Interviewer: What chemical problem does this site pose?

Designer: The target, an anti-sigma factor antagonist from the Bacteroidota/Chlorobiota group, presents a mostly helical surface where leucines, isoleucines and valines lie among serines and charged residues. A binder must cover the hydrophobic parts without stranding polar groups. Every structure and binding change here is a computational prediction, not an observation.

Interviewer: The target sequence is: MKYSIDKQERYSLVILHEEKLDTTLAPKLKSELITLHAEGVKNIVLDVSEVKYIDSSGLSSLLVGNRILTEDGGIFVIASPTEHVQKLIKISQLDNVLSILPSREEAIDAVFMNEIENDLNSGDNLN

The starting 70-residue minibinder is: SREATRLAMEDVRFYAPRFERAIEEAKEEFGGEGGPEVPATIPLLIPLLILIFIDSLAYHLAKEARRRNQ

Structure prediction before any mutation:
């Protein structure tokens, strides 16, 4: 199973280097997202640009990431889905549950926008 | 525990009507456009609901264990 993790100051970029996000990858992805969150990562960009196929197990791994990060005030952004992946998310009615953006750059921008909003909302300490 | 199971069932209750809507919308598009979307949607969504329950239960049990150890 191939993936890379690039830890940045305000987010971690997880890049899947597999064409299938299914039962062979999804349990490992769930474990890595849980581990990153336990290590203090608040925001994750999941780049799925190489993923051509997703099944129920793969979709569940995306929902796990979304839950653990958003319940802790962070964001989980799915970047660069292929046409098939995007269609399955939409058919599943998950396109308004998951945060999806068409490019890695836009997904990273969304992280920084969310961090700015969080900083302004806690601005009592920044006066 | 009973609390972890209850919370996992609440997640299922959140997703189940969403998936019912997904099936209904697939019927409308299938009837108009001639694709096998409805048959593919059901085999996808049932296992997904099961996984949502399992993952949610595991998540809430893990949180319960952490609170006990604190």
């Amino acid at each position: 199973m191939k993936y890379s993790i690039d830890k940045q100051e305000r987010y971690s970029l997880v890049i899947l280097h597999e064409e299938k996000l299914d039962t062979t990858l999804a349990p490992k992805l769930k474990s890595e997202l849980i581990t990153l969150h336990a290590e203090g990562v608040k925001n994750i960009v999941l780049d799925v640009s190489e993923v051509k196929y997703i099944d129920s197990s793969g979709l569940s791994s995306l929902l796990v990431g979304n839950r653990i990060l958003t319940e802790d005030g962070g964001i989980f952004v799915i970047a660069s889905p292929t046409e098939h992946v995007q269609k399955l998310i939409k058919i599943s009615q998950l396109d308004n549950v998951l945060s999806i953006l068409p490019s890695r750059e836009e997904a990273i921008d969304a992280v920084f926008m969310n961090e700015i909003e969080n900083d302004l909302n806690s601005g009592d300490n920044l006066n | 525990s009973r609390e972890a199971t209850r919370l996992a069932m609440e997640d299922v209750r959140f997703y189940a009507p969403r998936f019912e809507r997904a099936i209904e919308e697939a019927k409308e598009e299938f009837g108009g456009e001639g694709g096998p979307e409805v048959p593919a949607t059901i085999p996808l969504l049932i296992p997904l609901l099961i996984l949502i329950f399992i993952d949610s239960l595991a998540y809430h049990l893990a949180k319960e264990a952490r609170r006990r150890n604190q």

The first round changes the binder's D to E at position 11 and A to F at position 22, both in helix 1. What happens?

Designer: The pair ranks worse than the start. E11 keeps the salt bridge to target R67, while F22 touches target I91 instead of S92. Binder L44 and L45 lose contacts, so the ring may be displacing helix 2.

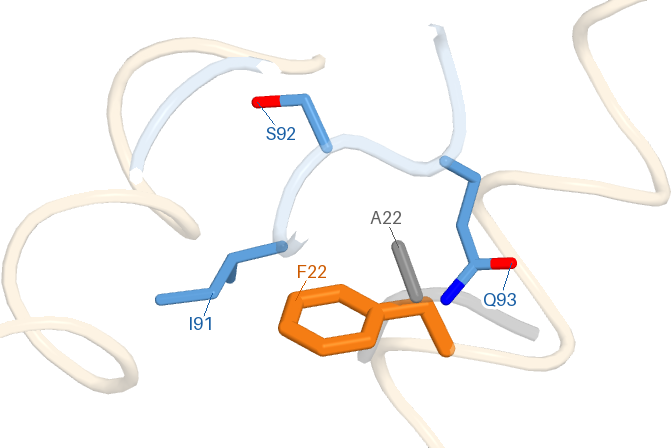
A to F at position 22 beside target I91, S92 and Q93, with the old side chain gray, the new orange and target residues blue. Dashes in these pictures mark polar contacts in a single prediction; a bond that most other predictions lack is treated as absent in the text.

Interviewer: What about T to L at position 41, in helix 2?

Designer: It is predicted to bind better and becomes the incumbent, the design to beat. Both residues touch target I91, but leucine probably suits that nonpolar neighbor better. Binder L44 also gains target L88, although L45 and L48 each lose a serine contact.

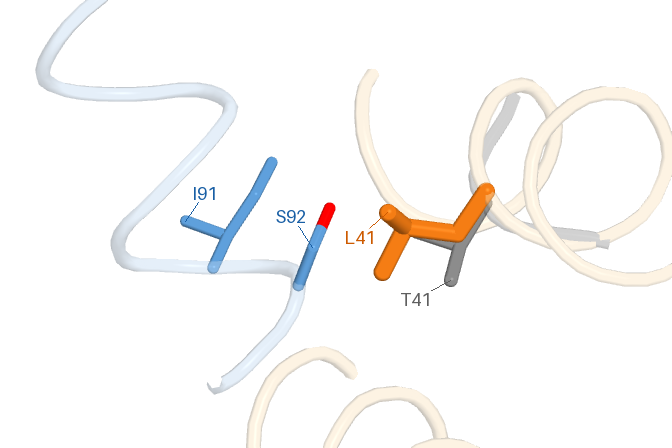
T to L at position 41, with target I91 and S92.

Interviewer: And R to K at position 21 with L to I at position 48?

Designer: Predicted binding is greatly reduced. R21 only grazes target Q93, whereas L48 rests against target L59 and S60. Isoleucine's branching might fit poorly there, but the variant has no reliable pose to explain the loss.

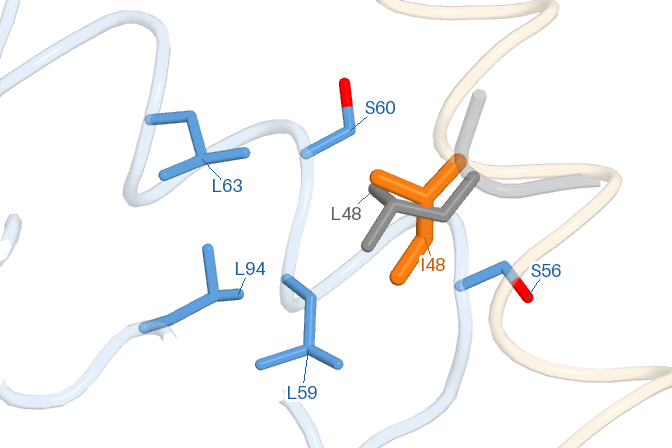
L to I at position 48, with target L59, S60 and L63.

Interviewer: F to D at position 19 and L to V at position 51?

Designer: This ranks far worse, and its placement is uncertain. In the incumbent, F19 covers target L94, and L51 lies across target S56, S57 and S60. Burying a charge could be costly, as could valine's shorter reach.

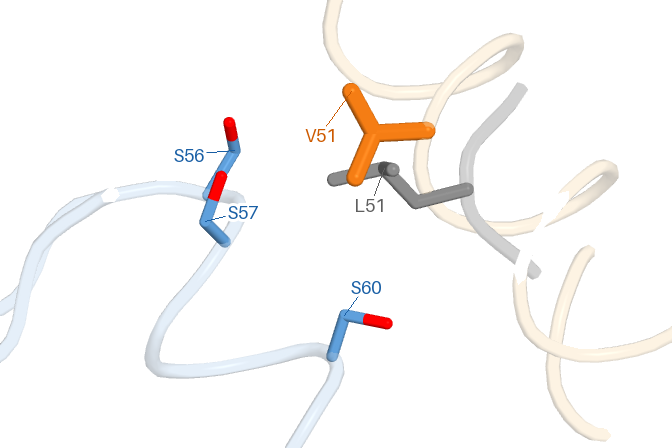
L to V at position 51, with target S56, S57 and S60.

Interviewer: How about P to E at position 47 and S to D at position 56?

Designer: The calculation disfavors them. Marginal contacts become closer ones: E47 meets target S56, and D56 forms a salt bridge with target R67. Binder L44 loses target L59, but the contacts don't clearly explain the decline.

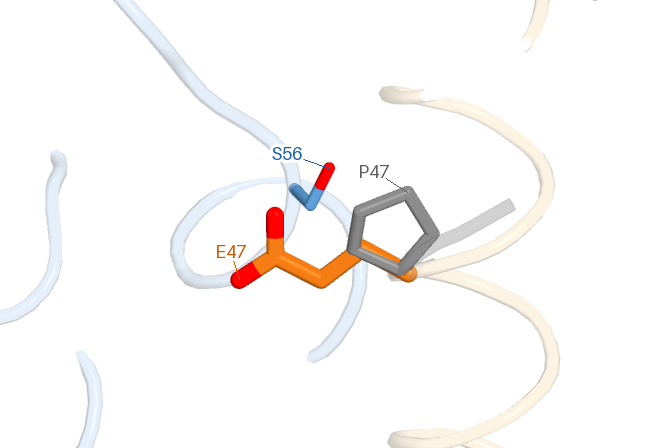
P to E at position 47, with target S56.

Interviewer: L to F at position 44, together with L to D at position 51?

Designer: That is predicted to weaken binding. F44 keeps leucine's packing partners but loses the backbone hydrogen bond to target S56. D51 scarcely reaches the serines that leucine covers, suggesting aspartate is too short or too polar.

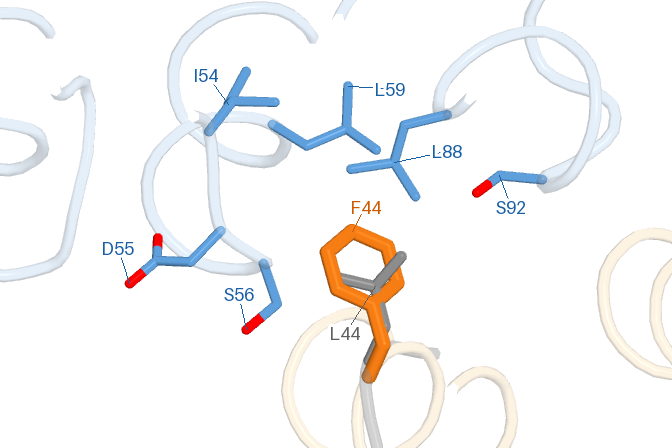
L to F at position 44, with target D55, S56, L59 and L88.

Interviewer: In helix 1, Y to I at position 15 and R to L at position 21?

Designer: The variant is predicted to bind far worse. Y15 spans target L63, L94 and V97, while I15 merely brushes L94, and binder F14 loses V97 too. L21 settles against target Q93, which apparently cannot offset the uncovered hydrophobic patch.

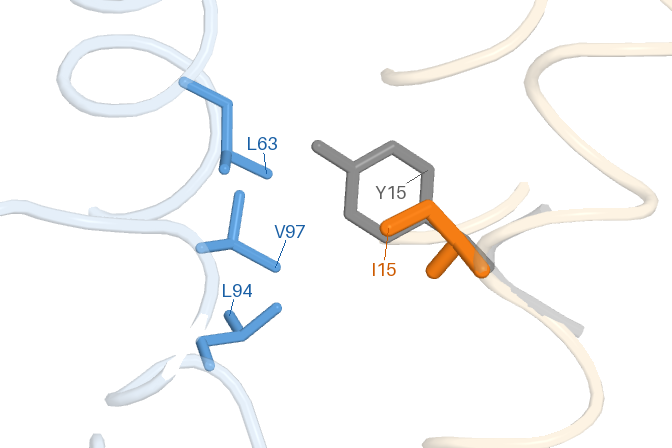
Y to I at position 15, with target L63, L94 and V97.

Interviewer: G to S at position 35, in the loop, and P to Q at position 39, in helix 2?

Designer: Predicted binding is improved, and both join L41 in the incumbent. Neither position holds a steady target contact before or after, yet binder L45 regains target S92 and binder L48 regains target S56. Replacing glycine and proline changes backbone preferences, so the effect may be indirect.

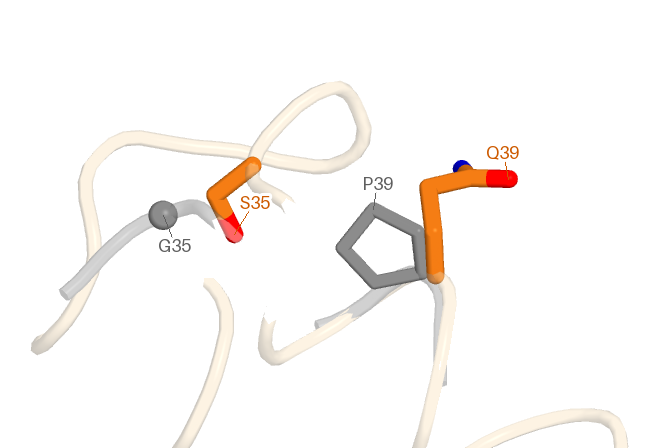
G to S at position 35 and P to Q at position 39, with the old binder laid onto the new pose.

Interviewer: K to E at position 27 and L to E at position 51?

Designer: This round ranks worse. Position 27 stays off the interface. E51 gains a salt bridge to target K30 and a hydrogen bond to S60, but leaves target S56, which also loses its hydrogen bond with binder L44. The new polar bonds may not repay stripping water from a carboxylate.

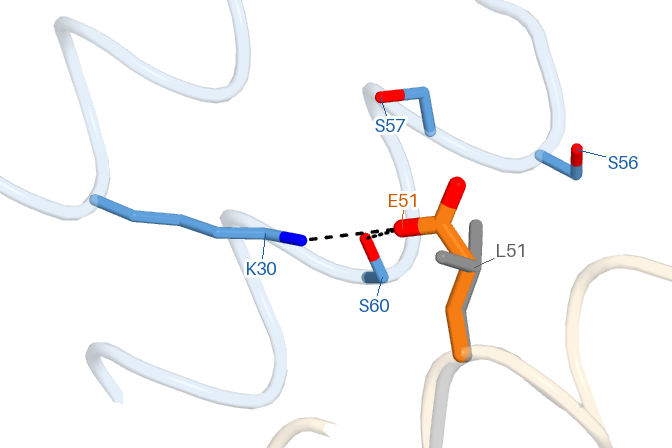
L to E at position 51, with target K30, S56, S57 and S60.

Interviewer: What does Y to A at position 15 do alone?

Designer: It reduces predicted binding. Alanine reaches none of target L63, L94 and V97, and binder F14 again loses V97, though binder A26 gains target I91. This isolates the tyrosine, whose ring seems to provide coverage that neither alanine nor isoleucine supplies.

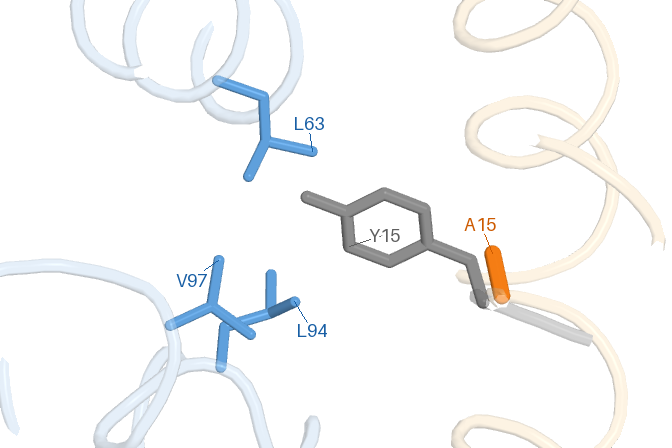
Y to A at position 15, with target L63, L94 and V97.

Interviewer: And A to L at position 22?

Designer: The calculation strongly disfavors it. Leucine still touches target S92 and Q93, but along helix 1, F14 loses target V97, Y15 loses target L63, and R18 loses its hydrogen bond to the Q93 backbone. With the phenylalanine result, this suggests a gap too tight for bulk.

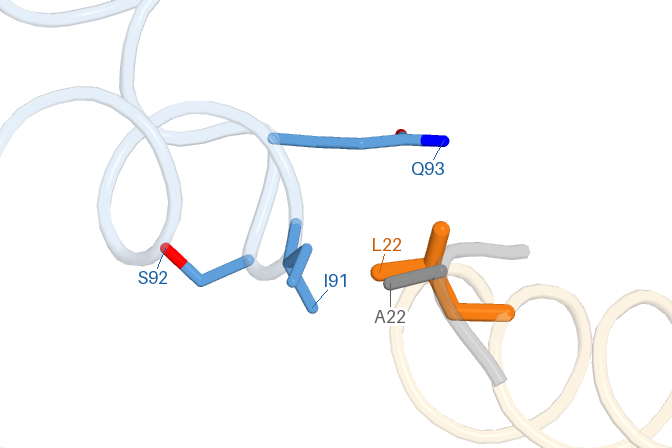
A to L at position 22, with target I91, S92 and Q93.

Interviewer: L to F at position 44, now with S to A at position 56?

Designer: Predicted binding is essentially unchanged, so the incumbent stays. F44 retains target D55, S56, L59 and L88, this time with the backbone hydrogen bond. A56, like serine, only skims target R67. Phenylalanine seems tolerated, which points toward D51 as the liability in the earlier pairing.

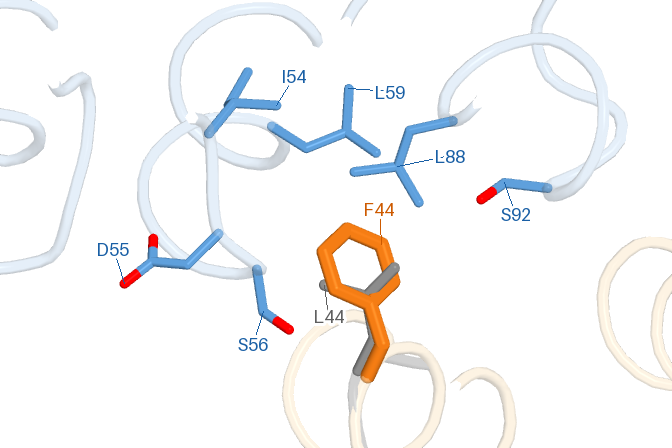
L to F at position 44, with target D55, S56, L59 and L88.

Interviewer: F to L at position 14 and L to F at position 41?

Designer: They are predicted to bind worse. L14 lets go of target V97. F41 extends from target I91 to L88 and S92, while binder L44 loses target S56 and L45 loses S92. The ring may crowd its neighbors, though neither mutation is isolated.

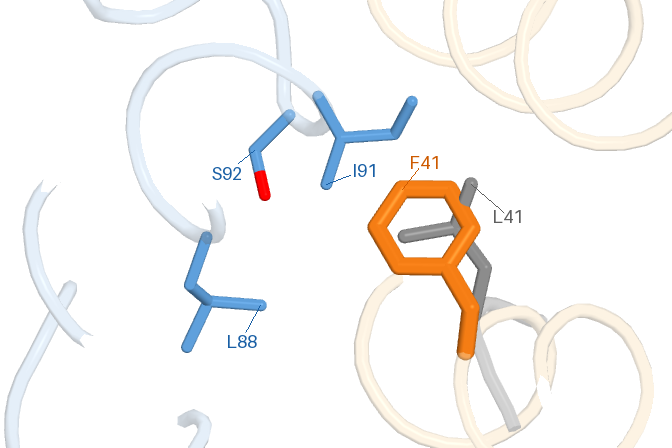
L to F at position 41, with target L88, I91 and S92.

Interviewer: R to K at position 21 with D to L at position 55?

Designer: That ranks far worse, with no trustworthy pose. Binder D55 pairs with target K30 and touches V64, and leucine cannot make that salt bridge. However, every variant changing R21 fares very badly despite its faint contact with target Q93, so the cause remains open.

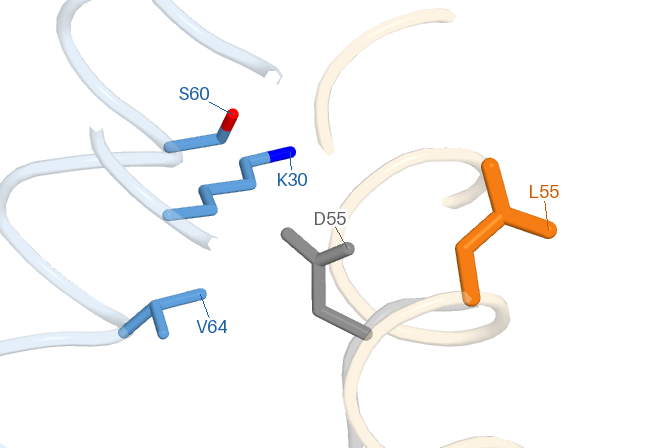
D to L at position 55, laid onto the earlier design's pose, with target K30, S60 and V64.

Interviewer: L to D at position 51 and Y to F at position 59?

Designer: Predicted binding is reduced. Of the target serines, D51 keeps only S60. F59 still lies against target R67, I68 and E71 but lacks the hydroxyl that bonds to E71. Either loss could matter, and a new salt bridge from binder K63 to E71 apparently doesn't compensate.

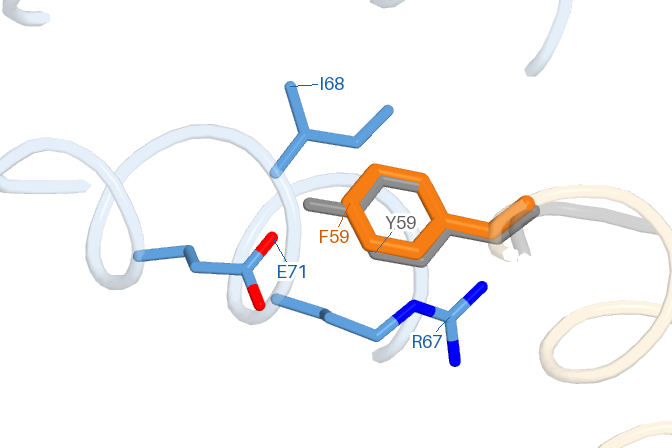
Y to F at position 59, with target R67, I68 and E71.

Interviewer: F to A at position 14 and P to G at position 47?

Designer: The calculation favors this pair, and both are kept. A14 gives up target V97, and G47, like proline, hardly meets target S56. Binder A26 gains target I91 and binder S56 hydrogen-bonds to target R67, while binder Y15, L44 and L48 shed some packing. Removing a proline may let helix 2 settle differently, but the contacts give no clear explanation.

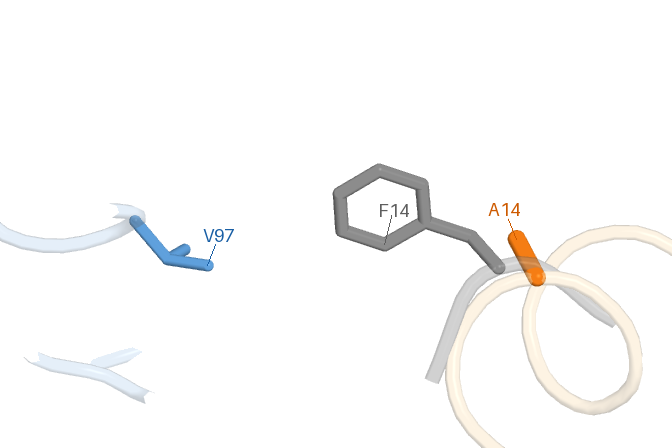
F to A at position 14, with target V97.

Interviewer: Which design ranks best overall?

Designer: That incumbent, carrying A14, S35, Q39, L41 and G47. It is predicted to bind far better than the start, with a confidently modelled interface. Its sequence is: SREATRLAMEDVRAYAPRFERAIEEAKEEFGGEGSPEVQALIPLLIGLLILIFIDSLAYHLAKEARRRNQ

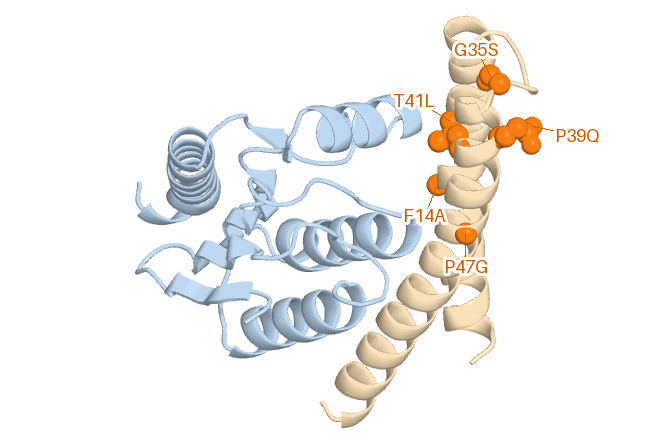
The final complex, with the target pale blue, the binder pale orange and side chains that differ from the start as orange spheres.

Interviewer: So what does this target want from a binder?

Designer: The predictions favor tyrosine at 15 against target L63, a small residue at 22 beside target S92 and Q93, and leucine at 41 on target I91. Single mutations support those choices. Paired mutations suggest leucine at 51 over the target serines, and either leucine or phenylalanine at 44. Binder F19, L48 and I52 extend the nonpolar face.

Around it, the best model pairs binder D11 with target R67 and binder D55 with target K30. Binder R18 and E25 hydrogen-bond to target Q93, and binder Y59 to target E71, though none is tested alone.

The predictions disfavor bulk at 22, losing the ring at 15, and variants with acids at 19 or 51 or replacements for R21. They favor the pairs that replace helix 2 prolines with Q39 and G47, whereas added salt bridges do not reliably improve the ranking.